# Designing a minibinder for a Cysteiniphilum DUF4286 protein

The target is a DUF4286 domain-containing protein from Cysteiniphilum.

Target sequence: MIKYEVTLYVSKEIDTVFFQWLEQHAAEMLKYNGFVSAKLYQQLECEGNSKVFVACYELETLEHLDDYLKNHAQAMREDGVRKFGDKFSATRRVLALERALIAHTSVI

Starting binder: QSRRARERRGRAAFDFLQALRRAYDRYKRRRDRGEDVDGEFRAAVDRQARSLEPEDRDEVASLAMEAAQSPDDDLGDVNLFLNRDAF

Folding the sequences together gives this model.
């Protein structure tokens, strides 16, 4: 399991419209091979005059992510820049799941 | 550490883009009035780019000056470059 995490620094003047776009963008990403889920977060500890969103995509394999990045990511990035120009920036990281720990249940 | 460094770079890129938009809008208005301000704009871009990673500064300056030569009010190529590792 691969986590592809995108952090988006967004001008407060466009934050609502940007998040609506981000919802549509994430739904489109889920159509690509190997994408399992998308979770969209707002970062609560923010400095400066920006809203900060975090898009967390889960993928089955790194090969699926590499295929997306090679074949589709440029067009998806160009769509965001065409619509919002210089009012946002983004960074990313890629994580491989090493361990999943689950809270205890009372069923035992 | 790595997360903090990534956050600092993302905020620096966002702040740079805001400052670049302001400088570009001033430059375009002055140029449209017939002023010769390309040197002043380049100096402003270079000054603002000091907050970016050293490896990005030359390409950002080149892209900003290309936008200055365009009739369009568009800094999209600068944004595409700064966000090249995202989406």
């Amino acid at each position: 399991m691969i986590k592809y995490e995108v952090t988006l620094y967004v001008s407060k003047e466009i934050d609502t419209v940007f998040f609506q776009w981000l919802e549509q963008h994430a739904a489109e990403m889920l159509k690509y091979n190997g994408f399992v889920s998308a979770k969209l977060y707002q970062q609560l500890e923010c400095e400066g005059n920006s809203k900060v969103f975090v898009a967390c995509y889960e993928l089955e394999t790194l090969e699926h992510l590499d295929d997306y990045l090679k074949n589709h990511a440029q067009a998806m990035r160009e769509d965001g820049v065409r619509k919002f120009g210089d009012k946002f920036s983004a960074t990313r990281r890629v994580l491989a799941l090493e361990r999943a720990l689950i809270a205890h249940t009372s069923v035992i | 550490q790595s997360r903090r460094a990534r956050e600092r770079r993302g905020r620096a890129a966002f702040d740079f883009l805001q400052a670049l938009r302001r400088a570009y809008d001033r430059y375009k208005r002055r140029r449209d009035r017939g002023e010769d301000v390309d040197g002043e704009f380049r100096a402003a871009v270079d000054r603002q780019a000091r907050s970016l990673e050293p490896e990005d500064r030359d390409e950002v300056a080149s892209l900003a000056m290309e936008a200055a030569q365009s009739p369009d009010d568009d800094l999209g190529d600068v944004n595409l470059f700064l966000n090249r590792d995202a989406f």

All structures and effects here come from computed predictions, not from measurements.

## The binder's tail and its contacting helices

Is a colleague right that E7K+R21P+F87W should bind more poorly than the starting design? Yes, far more poorly, and no reliable pose emerges. Originally, binder E7 only grazes the target, R21 forms a salt bridge with target D86, and F87 rests against target L8, W21, R77 and F88. Proline cannot make that bridge and may distort helix 1, though any of the substitutions could contribute.

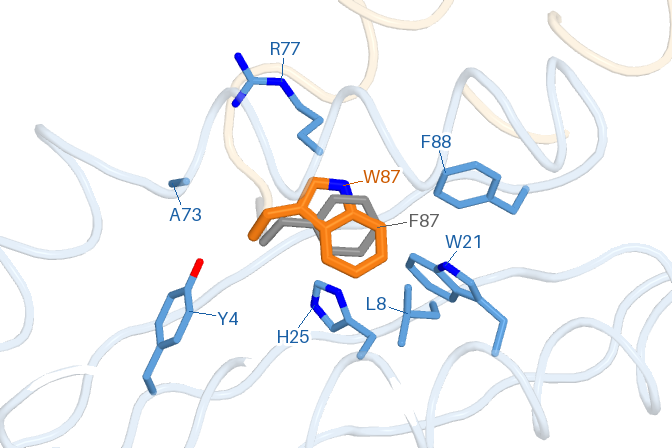
F87W near target L8, W21, R77 and F88, with the old side chain gray, the new one orange and target residues blue. The close-ups each come from a single predicted structure, whose polar contacts are dashed; a bond that most other predictions lack is treated as absent in the text.

Should we expect A13T+N83D to boost binding? Yes, a large boost is predicted. In helix 4, binder D83 trades asparagine's contacts with target S89 and A90 for salt bridges to R77 and R92, a natural pairing for an acid. In helix 1, T13 sits more snugly against target S89. Binder L75 also reaches target D86, while binder R6 loses its hold and F87 now merely brushes target L69. Both substitutions carry forward in the new incumbent.

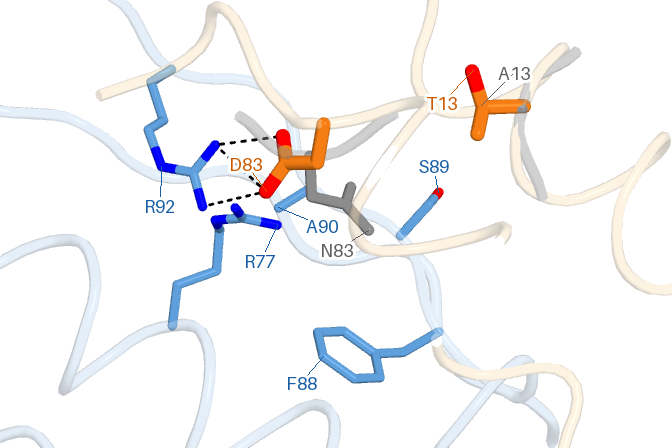
N83D and A13T with target R77, S89, A90 and R92.

Is F14E+F87V likely to make the binder stickier? No, likely far less sticky, with no dependable pose. Binder F87 has little contact to lose, but F14 nestles among target Y9, V10, S11, S50, K87 and F88. Replacing that ring with a charge is the likelier problem.

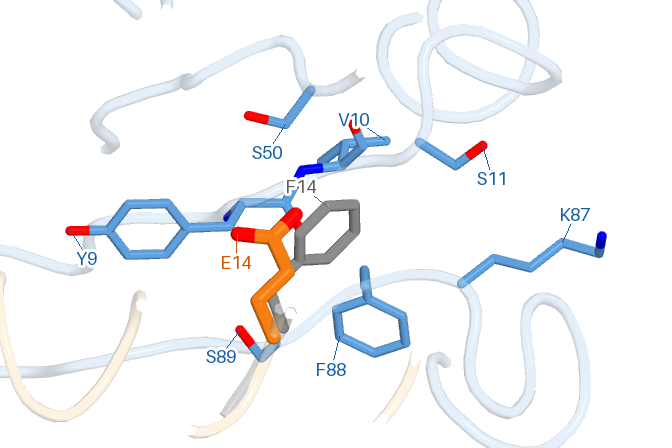
F14E laid onto the earlier pose, beside target Y9, V10, K87 and F88.

Do the predictions make R84I+A86S+F87L worth pursuing? No, it is modelled to bind worse. In the binder's tail, L87 finds target R93 and V94, but S86 loosens alanine's contact with target R92 and I84 loses a faint touch on R77. The new contacts apparently do not compensate.

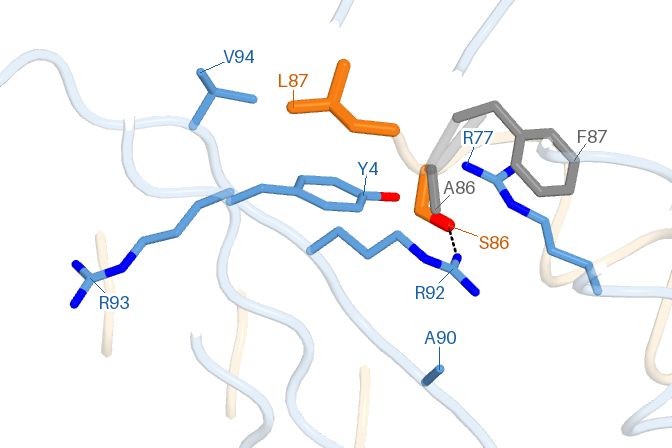
F87L and A86S near target R92, R93 and V94, with the old binder laid onto the new pose.

How does R21W+F87W affect the computed favourability of binding? It goes down sharply. Binder W21 lies against target D86 and K87, and W87 against target R92. The salt bridge from position 21 to target D86 is gone, however, suggesting that bulk is a poor substitute for charge.

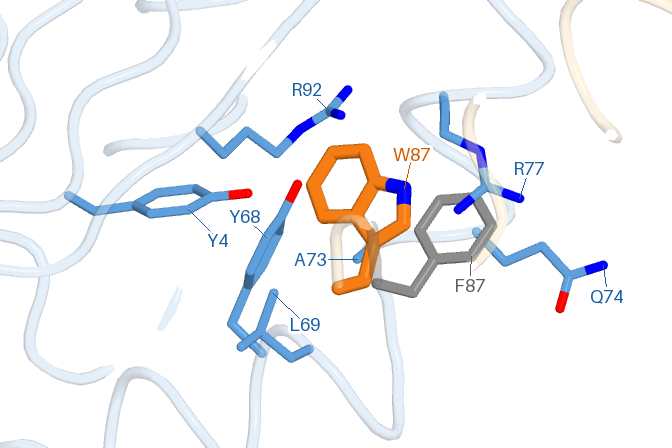
F87W near target Y4, L69, R77 and R92.

## The middle of helix 1

If we make F14H+R21N, do we lose predicted affinity? Yes, a great deal. The smaller, more polar binder H14 hydrogen-bonds to target S50 but no longer reaches K87 or F88. Binder N21 still touches target D86, without a salt bridge. Either loss could matter.

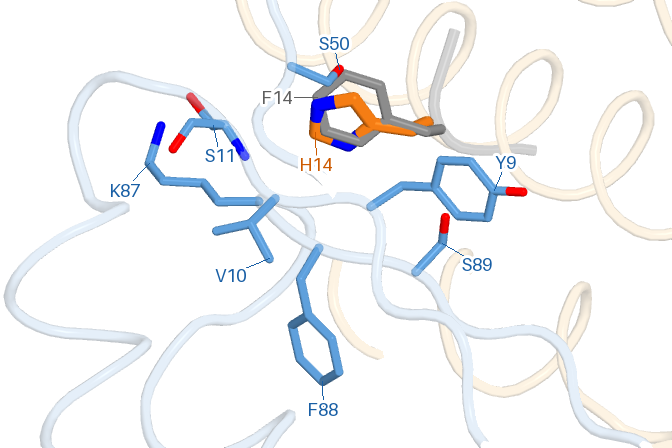
F14H among target Y9, S50, K87 and F88.

Would R8F+L17I bind more poorly than the incumbent, as a colleague suspects? Yes, the prediction is much poorer. Binder position 8 has no stable target contact either way, and I17 leans on target D86 just as leucine does. The contacts do not explain this drop.

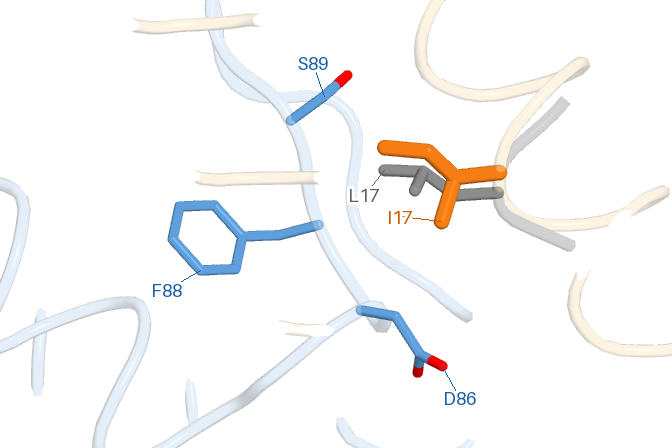
L17I beside target D86, F88 and S89.

## Helix 4 and its flanking loops

Should we expect a boost from R8Q+L80M? No, expect about the same binding. Binder Q8 stays clear of the target, and M80 covers target R77, E78 and V81 as leucine does. This patch of target helix seems to accept either greasy side chain.

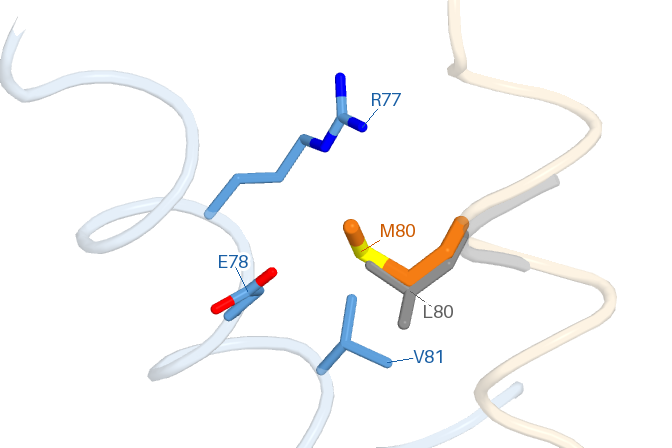
L80M against target R77, E78 and V81.

Is R8H+D74E+A86N likely to be stickier? No, it is likely about unchanged. Neither H8 nor E74 of the binder holds the target, and the original D74 only skims target G85. Binder N86 exchanges contact with target R92 for a backbone hydrogen bond to R77. These peripheral positions appear tolerant, and the incumbent stays.

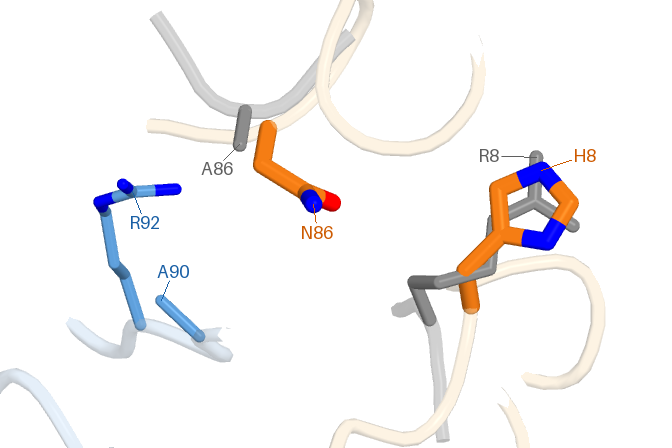
A86N and R8H, with target A90 and R92.

Is N79A+F87G a promising candidate? No, it is predicted to bind worse. Binder N79 hydrogen-bonds to the backbone of target G85 and F88, which alanine's methyl group cannot do. G87 makes no lasting contact, and binder D83 loses its bridge to target R77. The missing polar links plausibly explain the decline.

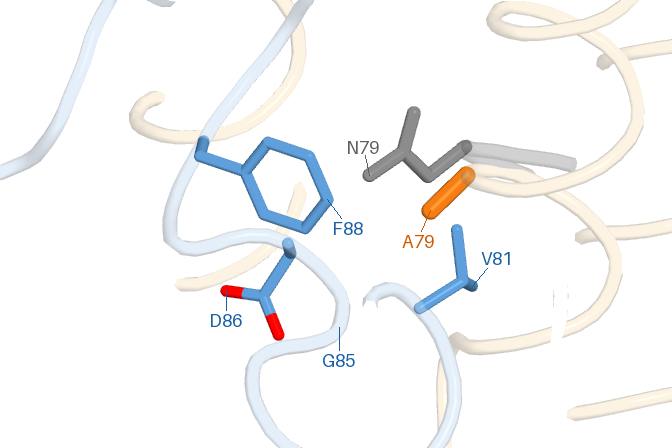
N79A beside target V81, G85 and F88.

## Both helices along the target's strands and loops

What does G10A+R11A+L80I do to the modelled favourability of binding? It falls steeply. Binder A10 adds contact with target Y9 and T91, but A11 gives up arginine's hydrogen bonds to target S50 and the E47 backbone. Binder I80 keeps target V81 while losing R77 and E78. Both helices shed contacts, so the cause may be shared.

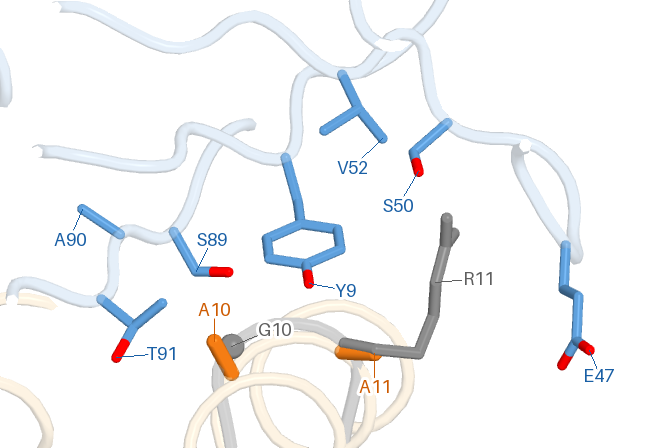
G10A and R11A near target Y9, E47, S50 and T91.

Does F14Y+D74N+N79V cost predicted affinity? Yes, it falls. Binder Y14 keeps target Y9, V10, S11 and S50 but leaves K87 and F88, and N74 sits free of the target. Binder V79 touches target V81 and D86 but cannot make asparagine's hydrogen bonds, and binder R11 loses its bond to target S50. The thinner polar network may be responsible.

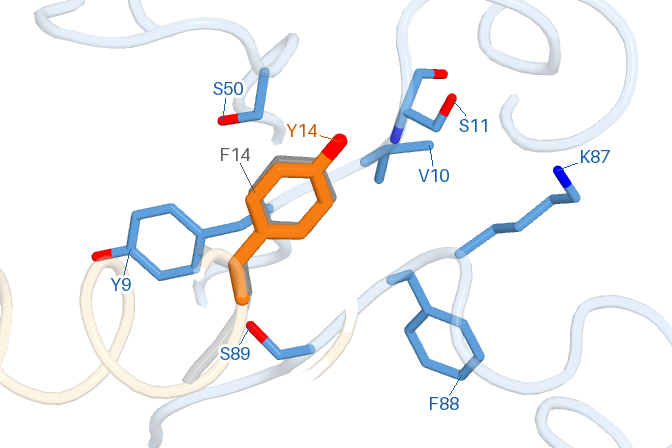
F14Y among target Y9, S11, S50 and F88.

Is our colleague right to expect poorer binding from F14M+Q18Y? Yes, it is computed to be far poorer. Flexible binder M14 misses target V10 and S50, probably filling the site less well than a flat ring. Binder Y18 gives up glutamine's hydrogen bond to the target D86 backbone and only brushes N49.

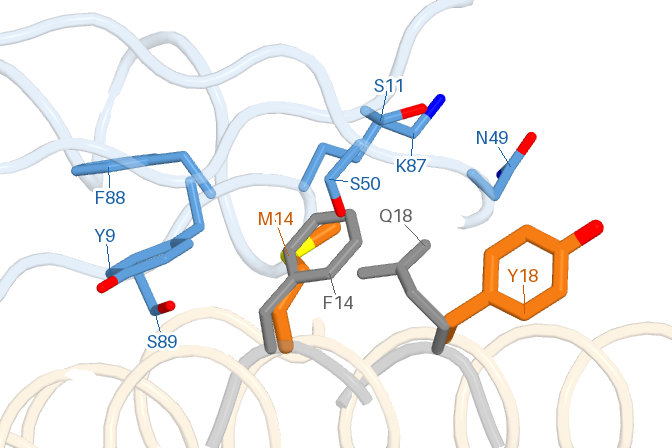
F14M and Q18Y near target Y9, N49, S50 and F88.

Can we expect L17V+G76T+D83Y to boost binding? No, expect a large decline. Binder V17 still meets target D86, and T76 hardly engages. Y83 spreads over target R77, V81, F88 and S89 but forfeits both salt bridges, while binder L75 and N79 each lose a contact. This arginine-flanked site seems to prefer charge to surface area.

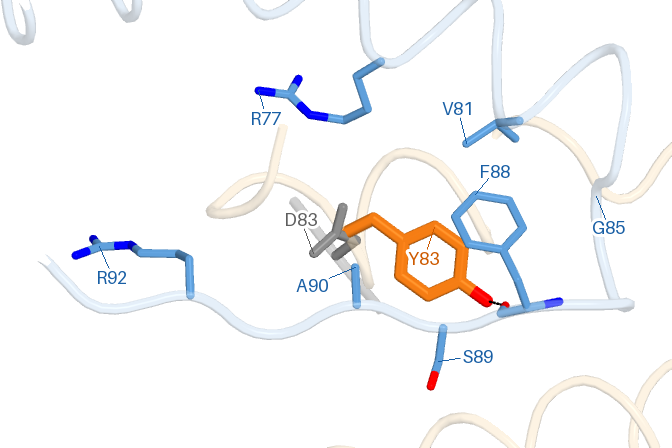
D83Y among target R77, V81, F88 and R92.

Is R11M+F14Y+G76Q likely to stick better? No, likely far worse. Binder Y14 gains a backbone hydrogen bond to target S89, and Q76 reaches target V81 and R82. Binder M11 keeps target Y9 but loses the bonds to E47 and S50. Alanine at this position loses the same bonds, which points toward a need for arginine's polar tip.

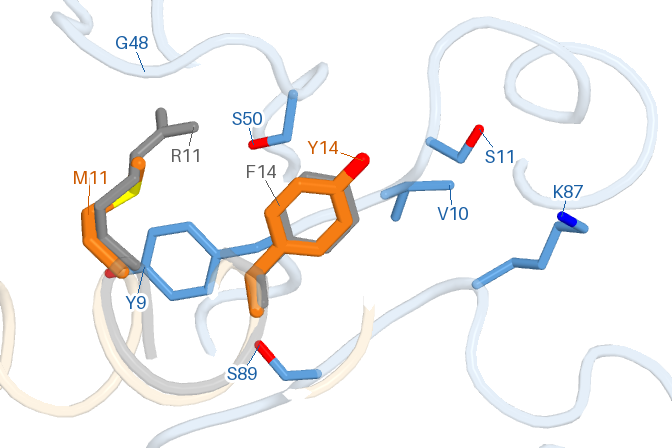
F14Y and R11M near target Y9, S11, S50 and S89.

Is F14M+L17Y+Q18L worth pursuing for binding? No, it is predicted to be far worse and yields no trustworthy pose. It removes the binder's ring at 14, enlarges the residue lying against target D86 and deletes Q18's hydrogen-bonding amide. Their separate effects cannot be untangled.

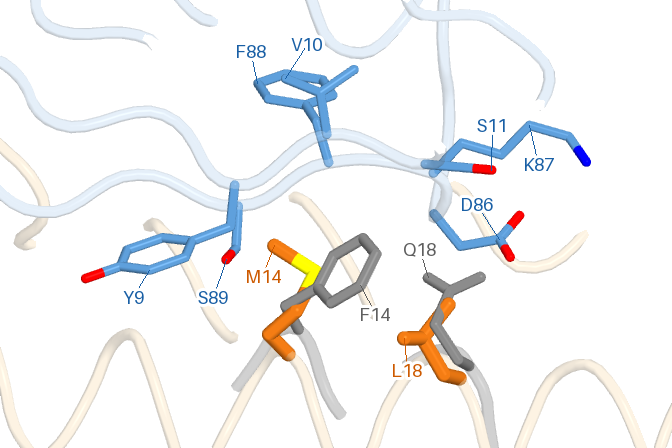
F14M and Q18L laid onto the earlier pose, near target Y9, D86 and F88.

How does the predicted favourability of binding respond to R6L+T13R+F14Y? It goes up. Binder L6 settles against target R93, where the incumbent's arginine has no steady contact and would face a like charge. R13 only grazes target S89 and A90. Y14 keeps all of phenylalanine's neighbours except target K87, and it hydrogen-bonds to the S11 backbone and, through its own backbone, to S89.

All three substitutions are kept. F14Y also appears in two poorer candidates, both lacking the S11 bond and disturbed at binder position 11, so its value may depend on context.

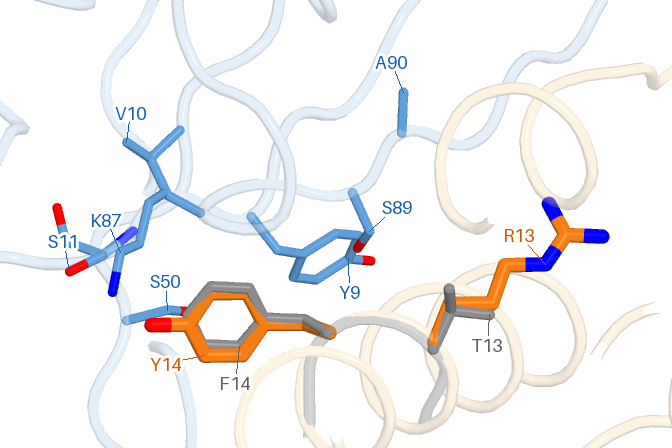
F14Y and T13R near target Y9, S11, S89 and A90.

## The interface as a whole

That candidate is the overall best. It differs from the start by R6L+A13R+F14Y+N83D and is predicted to bind far better, with a confidently modelled interface.

Final binder: QSRRALERRGRARYDFLQALRRAYDRYKRRRDRGEDVDGEFRAAVDRQARSLEPEDRDEVASLAMEAAQSPDDDLGDVNLFLDRDAF

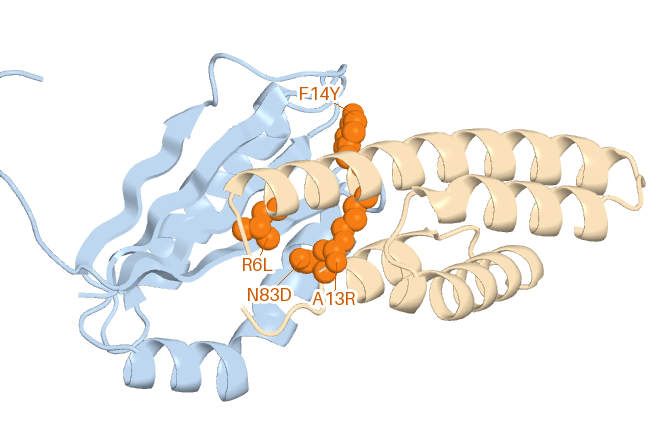
The final complex, with the target pale blue, the binder pale orange and side chains that differ from the start as orange spheres.

Because every candidate combines substitutions, preferences at single positions remain inferences. On binder helix 1, the predictions favor phenylalanine or tyrosine at 14, against target Y9, V10, S11, S50 and F88, with R11 bonding to target E47 and S50. They also favor keeping binder L17, Q18 and positively charged R21 around target D86. Leucine at binder position 6 appears to suit target R93.

On helix 4, they favor an acid at binder position 83 near target R77 and R92, although only the R92 salt bridge persists in the final design. Position 79 does best with asparagine bonding to the target backbone, and position 80 with leucine or methionine over target V81. Binder positions 8, 74 and 86 allow some variety.

The predictions disfavor glutamate, histidine or methionine at binder position 14. They also argue against trading the salt bridges and hydrogen bonds at 11, 18, 21, 79 and 83 for side chains that offer only packing, however much new surface those cover.